Q: An aspartate sits near an arginine on the strands of the target, a DUF3168 domain-containing protein. What happens when the minibinder facing it is mutated?

Target: MIEAKINDTLKTLCDGRISPLVAEQGTQKPYICYTKVSEVYGDVMSGQSYVTYCFQIDVYAKTLFDAETISKQAYEALKPLKPFNVSNHHDYESDTGLYRATLEFFLLN

Starting binder: MSVEKEFEVEYGGYVYDIRLEYEDGRWRLDVLVYRVSEPRDARRQAFRLPREVMDEIQRHARELQRLL

Folding the sequences together gives this model.
């Protein structure tokens, strides 16, 4: 399962505080949430199938520096999966009072 | 034990039809996207979500999480 591979890749970060979609209430900072946004199956002319995934990684931290640093570490850890069309941005989430660094990418499998 | 929620988010001229499911410690997310002007022409292509749409999805997920 691709989600398990993402989790295993990221669980060395944030003392393993890695959750799908949203973290449990009370989770210590910093933490990472990962989401499989879309999954599309394709066919090749040779008759083999492939899957394209879009993932979003959200890093939450009390400082922008920590959020961006951890996001960069996440990107480096993910490189063996050969992500493409990678982008990142950051903002401040008022609901949690935390800085957020968001990493988005596609995977072909 | 599973719980699920369906809702729509309209953003940027598109409708995002979301099915959110929590089962056995796992989240599942399904999103269908179509233009407001062509509401029955849903697409299933790999796509990114606008941050505003993901914020709505995550808000709903947190709400559902609290019901467990």
């Amino acid at each position: 399962m691709i989600e398990a591979k993402i989790n295993d890749t990221l669980k060395t970060l944030c003392d393993g505080r890695i959750s799908p979609l949203v973290a449990e209430q009370g989770t210590q900072k910093p933490y990472i949430c990962y989401t499989k946004v879309s999954e599309v199956y394709g066919d090749v002319m040779s008759g083999q199938s492939y899957v394209t995934y879009c993932f979003q990684i959200d890093v939450y931290a009390k400082t922008l520096f920590d959020a961006e640093t951890i996001s960069k570490q996440a990107y480096e850890a993910l490189k063996p999966l050969k992500p493409f069309n990678v982008s990142n941005h950051h903002d401040y989430e008022s609901d949690t009072g935390l800085y957020r660094a968001t990493l988005e990418f596609f995977l072909l499998n | 034990m599973s719980v699920e929620k369906e809702f729509e988010v309209e953003y940027g001229g598109y409708v995002y039809d979301i099915r959110l499911e929590y089962e056995d410690g796992r989240w599942r997310l399904d999103v269908l996207v179509y233009r407001v002007s062509e509401p029955r022409d849903a697409r299933r292509q790999a796509f990114r979500l606008p941050r505003e749409v993901m914020d709505e999805i995550q808000r709903h997920a947190r709400e559902l999480q609290r019901l467990l």

A: Each variant is compared with the incumbent, the best design so far. Every structure, gain, loss and tie here is computed rather than measured.

Q: What does Y22R do in the binder's second strand?

A: The calculation favors it, making it the incumbent. Tyr22 has no lasting target contact, whereas arginine forms a salt bridge with the target's Glu24, a plausible source of the gain.

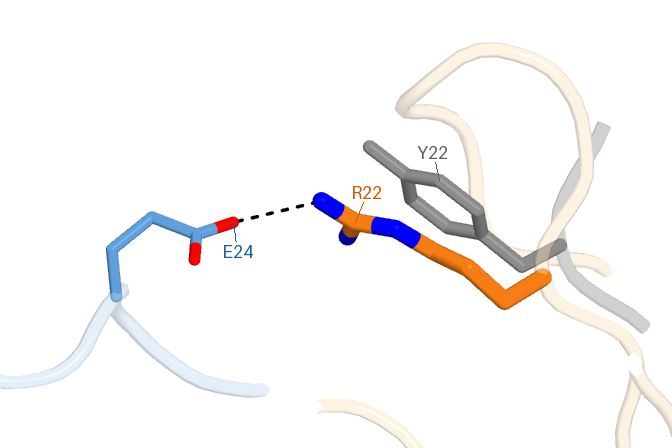
Y22R beside Glu24, with the old side chain gray, the new one orange and target residues blue. The close-ups each come from a single predicted structure, whose polar contacts are dashed; the description keeps to bonds found in a majority of the models.

Q: And Q45S, in the binder's loop?

A: The calculation is indifferent, so Gln45 stays. Both side chains only graze the target's Val40.

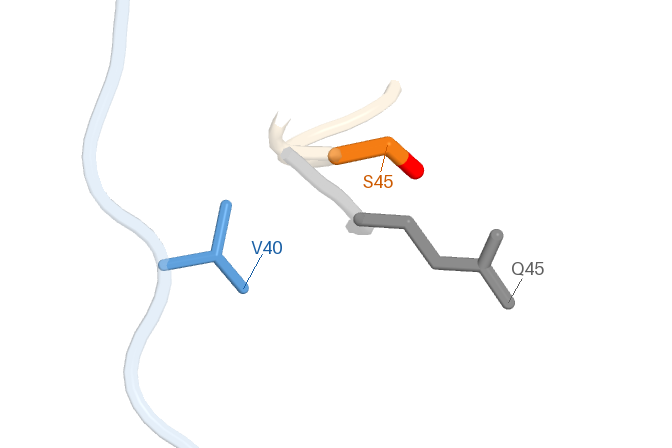
Q45S beside the target's Val40.

Q: How does R22K+A46S+R51K+R62E fare?

A: It is disfavored. Lys22 and Glu62 lose salt bridges to the target's Glu24 and Glu93, and Lys51 trades the target's Asp58 and Thr102 for Asp91. Ser46 packs less than alanine, and the binder's Phe47 loses its backbone hydrogen bond to the target's Ser38. No single mutation can be blamed.

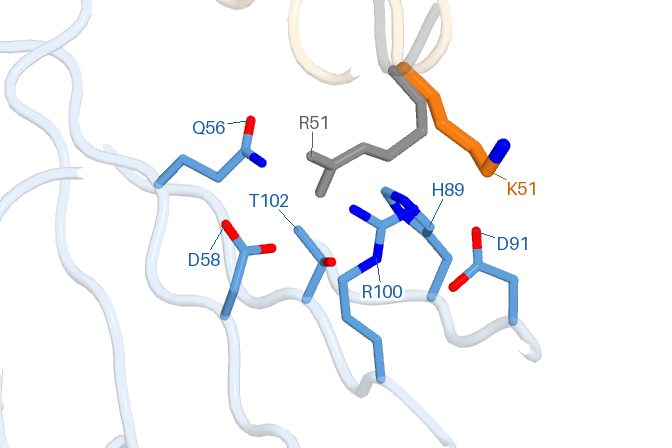
R51K with the target's Asp58, Asp91, Arg100 and Thr102.

Q: What about R51I alone, in the binder's helix?

A: The calculation disfavors it. Arg51 pairs with the target's Asp58, hydrogen-bonds to Thr102 and lies against Arg100 despite their like charges. Isoleucine merely brushes the target's Gln56 and His89, probably lacking both the reach and the polarity for this patch.

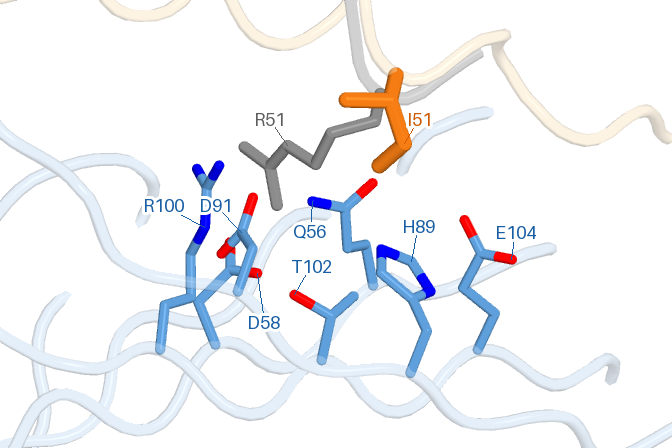
R51I with the target's Gln56, Asp58, His89, Arg100 and Thr102.

Q: And Q65V, near the helix's end?

A: It comes out level and is not kept. Valine gives up a hydrogen bond to the target's Ala23 backbone, and the binder's Arg22 loses its salt bridge, so neither contact seems essential.

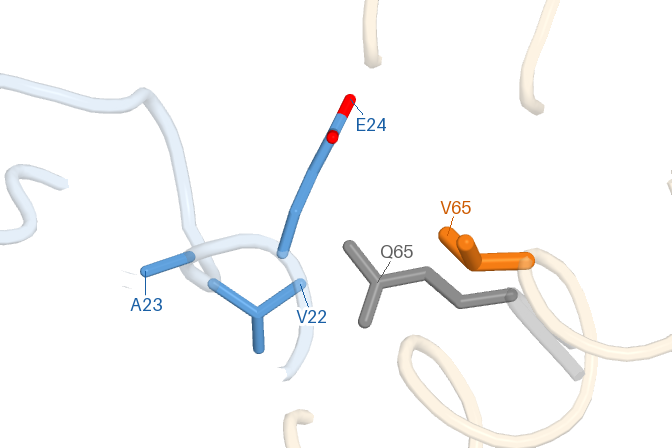
Q65V near the target's Val22, Ala23 and Glu24.

Q: What comes of R44F+L49F+R51N+R62Q?

A: This set is strongly disfavored. Asn51 hydrogen-bonds to the target's Asp91 but abandons Asp58 and Thr102, and Gln62 cannot form the salt bridge to Glu93. Phe44 makes no steady contact, while Phe49 stays on the target's Val37 and adds a backbone bond to Gln56. Losing arginine at 51 may contribute, as with R51I.

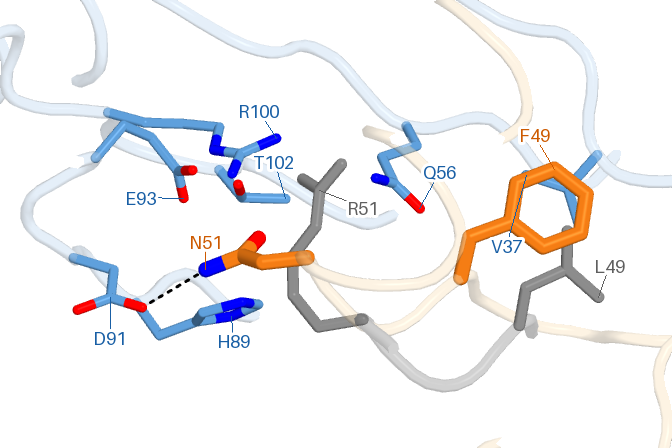
R51N and L49F with the target's Val37, Gln56, Asp91 and Arg100.

Q: How about W27Y+M54Y+R62M+Q65K?

A: The calculation disfavors it heavily. Tyr54 adds hydrogen bonds to the target's Thr35 and Asp58, and Lys65 pairs with Glu24. But Tyr27 loses the target's Pro20, Met62 loses Glu93, and the binder's Gln58 no longer bonds to the target's Asp58. The new polar contacts apparently fail to compensate.

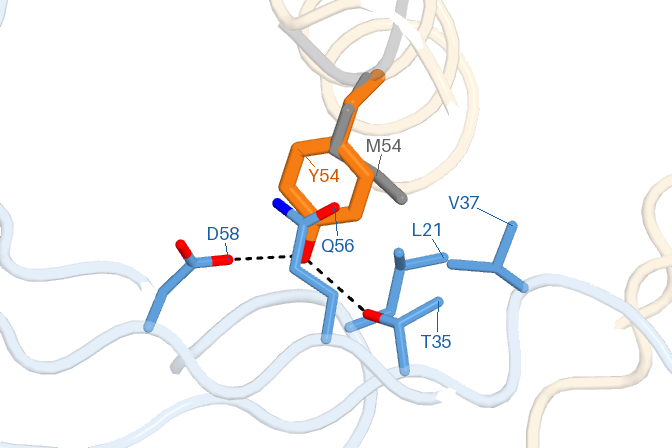
M54Y with the target's Leu21, Thr35, Gln56 and Asp58.

Q: What does Q45R do?

A: It is favored and joins Y22R in the incumbent. Arg45 has no steady target contact, so the contacts offer no direct explanation. Elsewhere, the binder's Trp27 gains a hydrogen bond to the target's Pro20 backbone, Phe47 shifts from the target's Val37 to Val40, and the binder's Ala46 loses packing.

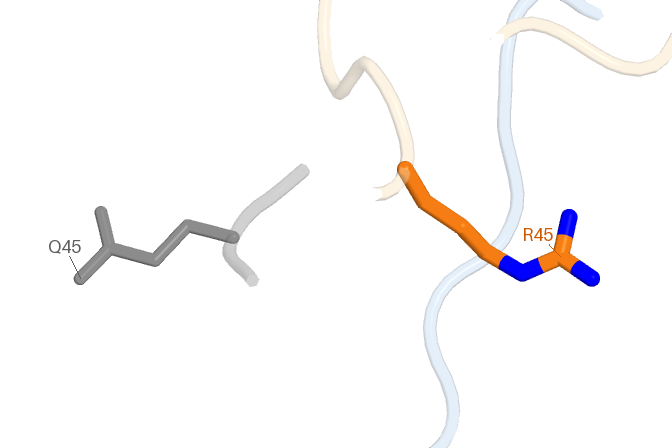
Q45R, with the old binder laid onto the new pose and no target residue close enough to draw.

Q: And A46V+E52D+M54L+Q58R?

A: The calculation disfavors this by a wide margin. Val46 hardly touches the target, and position 52 has no steady contact either way. Leu54 keeps the target's Gln56 but loses Thr35. Arg58 pairs with the target's Asp58 and bonds to Thr35 and Tyr60, yet brings positive charge close to Arg100.

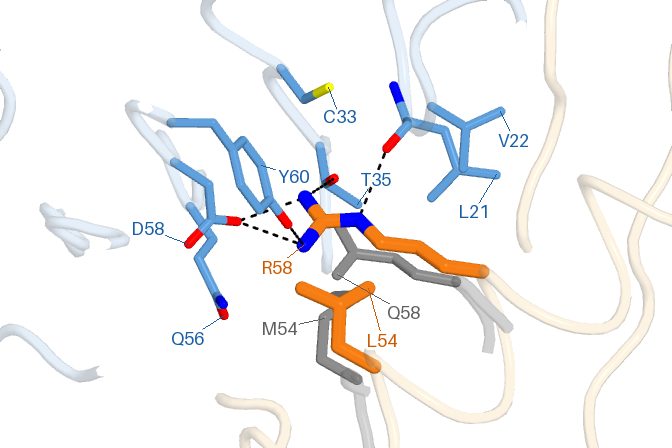
Q58R and M54L with the target's Thr35, Gln56, Asp58 and Tyr60.

Q: What about Q58R by itself?

A: It is disfavored. Glutamine hydrogen-bonds to the target's Leu21 backbone and Asp58. Arginine drops the first bond and forms a salt bridge with Asp58, while the binder's Arg51 leaves that aspartate for Asp91. A neutral amide may suit a spot already flanked by two arginines.

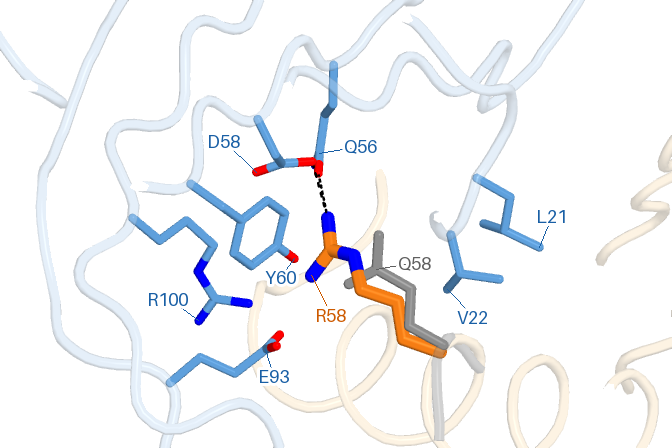
Q58R with the target's Leu21, Val22, Asp58 and Arg100.

Q: How does R59I fare?

A: The calculation sees no real difference, and Arg59 stays. Isoleucine rests against the target's Asp95, which arginine only skims, but a hydrocarbon offers a carboxylate little.

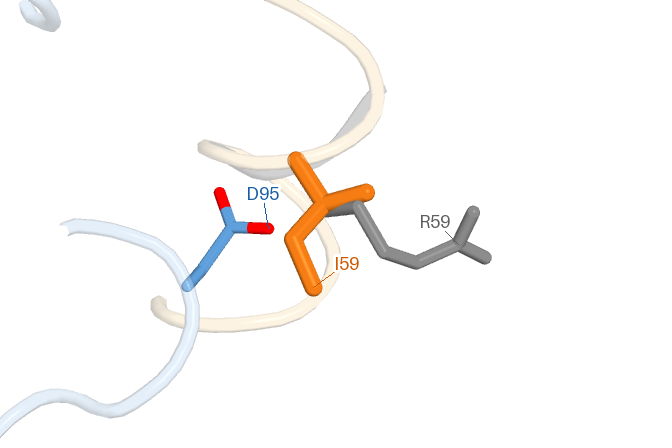
R59I beside the target's Asp95.

Q: And R48V, back in the loop?

A: Valine is disfavored here. It packs against the target's Cys54, Glu104 and Phe106, whereas arginine combines packing on Phe106 with a salt bridge to Glu104. That charge pair is probably worth more than the extra packing.

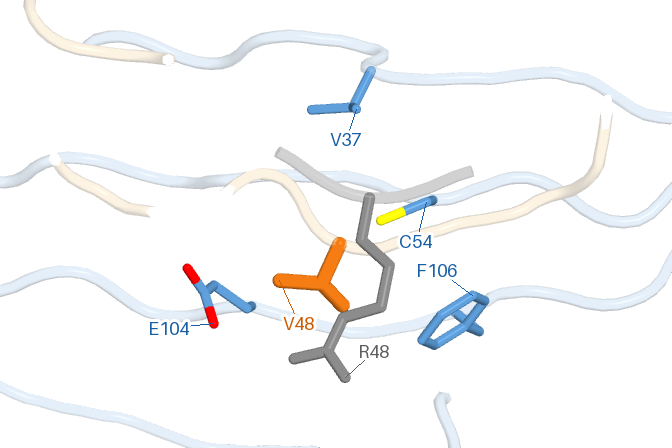
R48V with the target's Cys54, Glu104 and Phe106.

Q: What does D55L do in the helix?

A: The calculation disfavors the swap. Asp55 pairs with the target's Arg100, though it lies near the like-charged Glu93. Leucine only leans on Arg100, and the binder's Arg51 switches from the target's Asp58 to Asp91. The aspartate may help organize this cluster of charges.

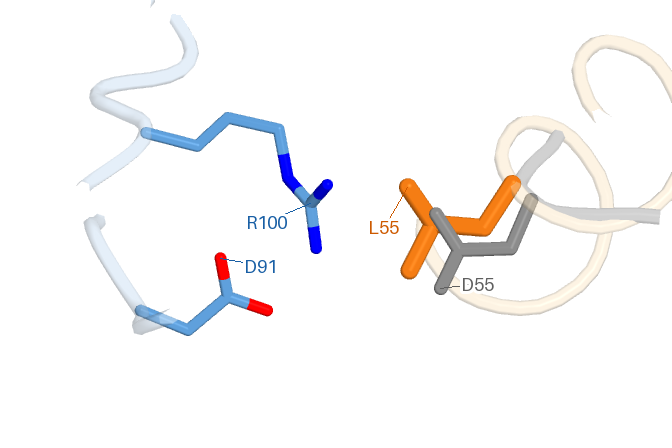
D55L with the target's Asp91 and Arg100.

Q: What about W27F, in the third strand?

A: It is disfavored by the calculation. Phenylalanine still covers the target's Leu21 and Val22 but loses both the packing and the backbone hydrogen bond at Pro20. Tryptophan's larger ring and its NH likely explain the preference.

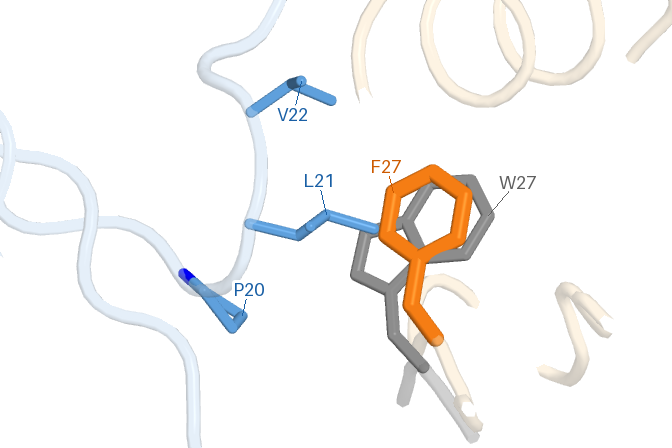
W27F with the target's Pro20, Leu21 and Val22.

Q: And F47M?

A: The result is a tie, so Phe47 remains. Methionine likewise packs against the target's Val40 and keeps the backbone bond to Ser38, suggesting that the ring is dispensable.

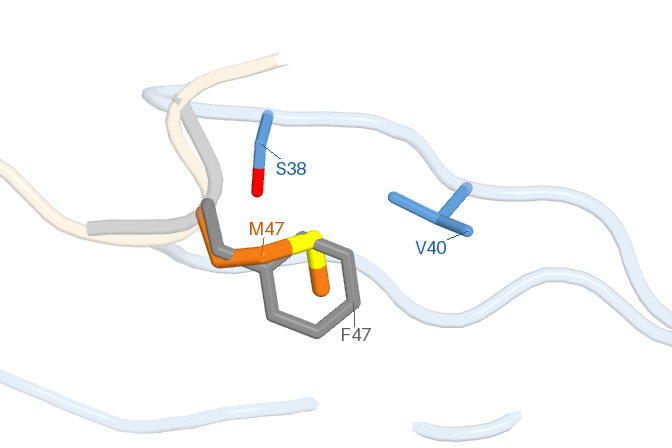
F47M with the target's Ser38 and Val40.

Q: How does Y34R+F47V+I57V+R62K fare?

A: The calculation favors it, and all four mutations enter the incumbent. Val47 keeps the bond to the target's Ser38 while its packing moves from Val40 to Phe106. Position 34 remains without steady contact, Val57 still grazes the target's Leu21, and Lys62 rests on Val22 as arginine does. The repacking may help, but no variant isolates it.

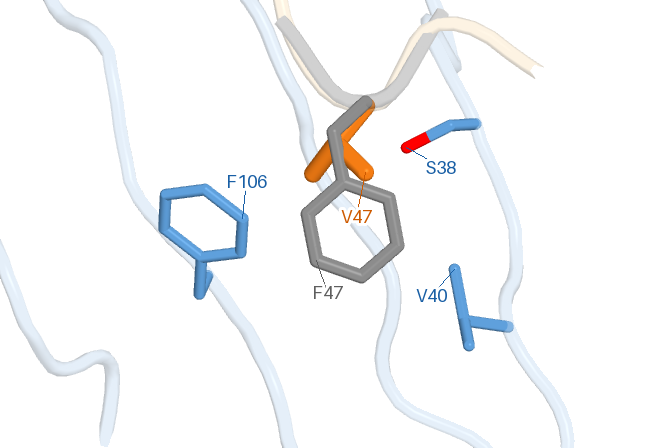
F47V with the target's Ser38, Val40 and Phe106.

Q: What comes of L20A+V47T+Q65R+R66E?

A: This combination is disfavored. Thr47, shaped like valine but more polar, loses the target's Phe106, and Ala20 loses a faint touch on Leu21. Arg65 moves from the target's Val22 to Ala23 and Glu24, while position 66 still just brushes Gln25. Lost nonpolar packing is one possible cause.

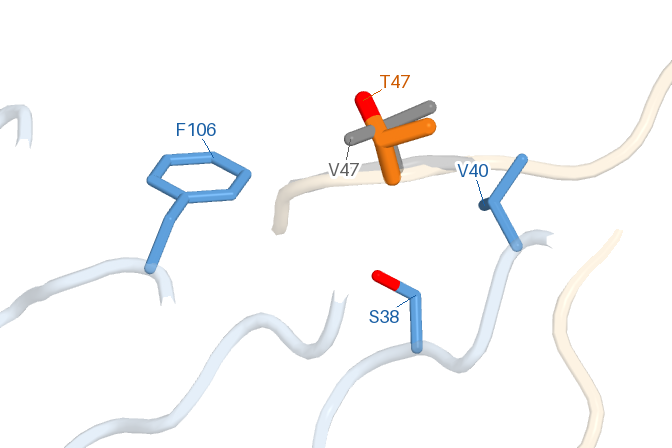
V47T with the target's Ser38, Val40 and Phe106.

Q: And R35E+V47L+Q58R+Q65R?

A: It is sharply disfavored. Position 35 has no steady contact before or after, Leu47 loses the target's Phe106, and Arg65 pairs with Glu24. Arg58 again engages the target's Asp58 while the binder's Arg51 turns to Asp91. This echoes Q58R alone, though the other mutations may share the blame.

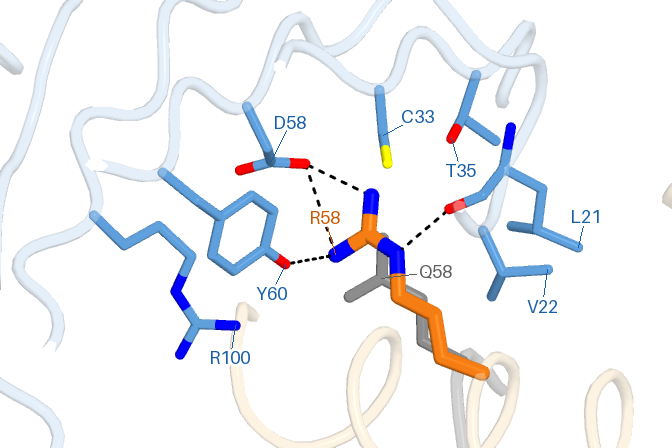
Q58R with the target's Leu21, Asp58, Tyr60 and Arg100.

Q: Which design is best overall?

A: The calculation strongly favors Y22R+Y34R+Q45R+F47V+I57V+R62K over the start, and its predicted interface is confident.

Sequence: MSVEKEFEVEYGGYVYDIRLEREDGRWRLDVLVRRVSEPRDARRRAVRLPREVMDEVQRHAKELQRLL

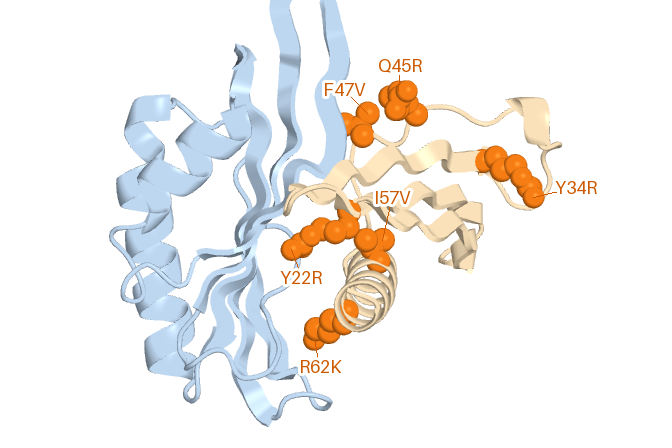
The final complex, with the target pale blue, the binder pale orange and side chains that differ from the start as orange spheres.

Q: What does this target want from a binder?

A: The predictions favor matched charges across its strands: binder Arg48 for target Glu104, Arg51 for Asp58 and Thr102, and Asp55 for Arg100. They also favor a neutral Gln58 bonding to the target's Leu21 backbone and Asp58, and Trp27 covering the target's Pro20, Leu21 and Val22.

Binder position 47 bonds through its backbone to the target's Ser38 and accepts several nonpolar side chains, with valine reaching Phe106 in the best design. The binder's Leu49 on target Val37 and Met54 on Thr35 and Gln56 add packing, though neither is changed alone. Arginines at binder positions 22 and 45 are favored too, despite having no steady contact in the final model.

The predictions argue against nonpolar replacements at binder positions 48, 51 and 55, a smaller ring at 27, and an arginine at 58, even when such changes add contacts.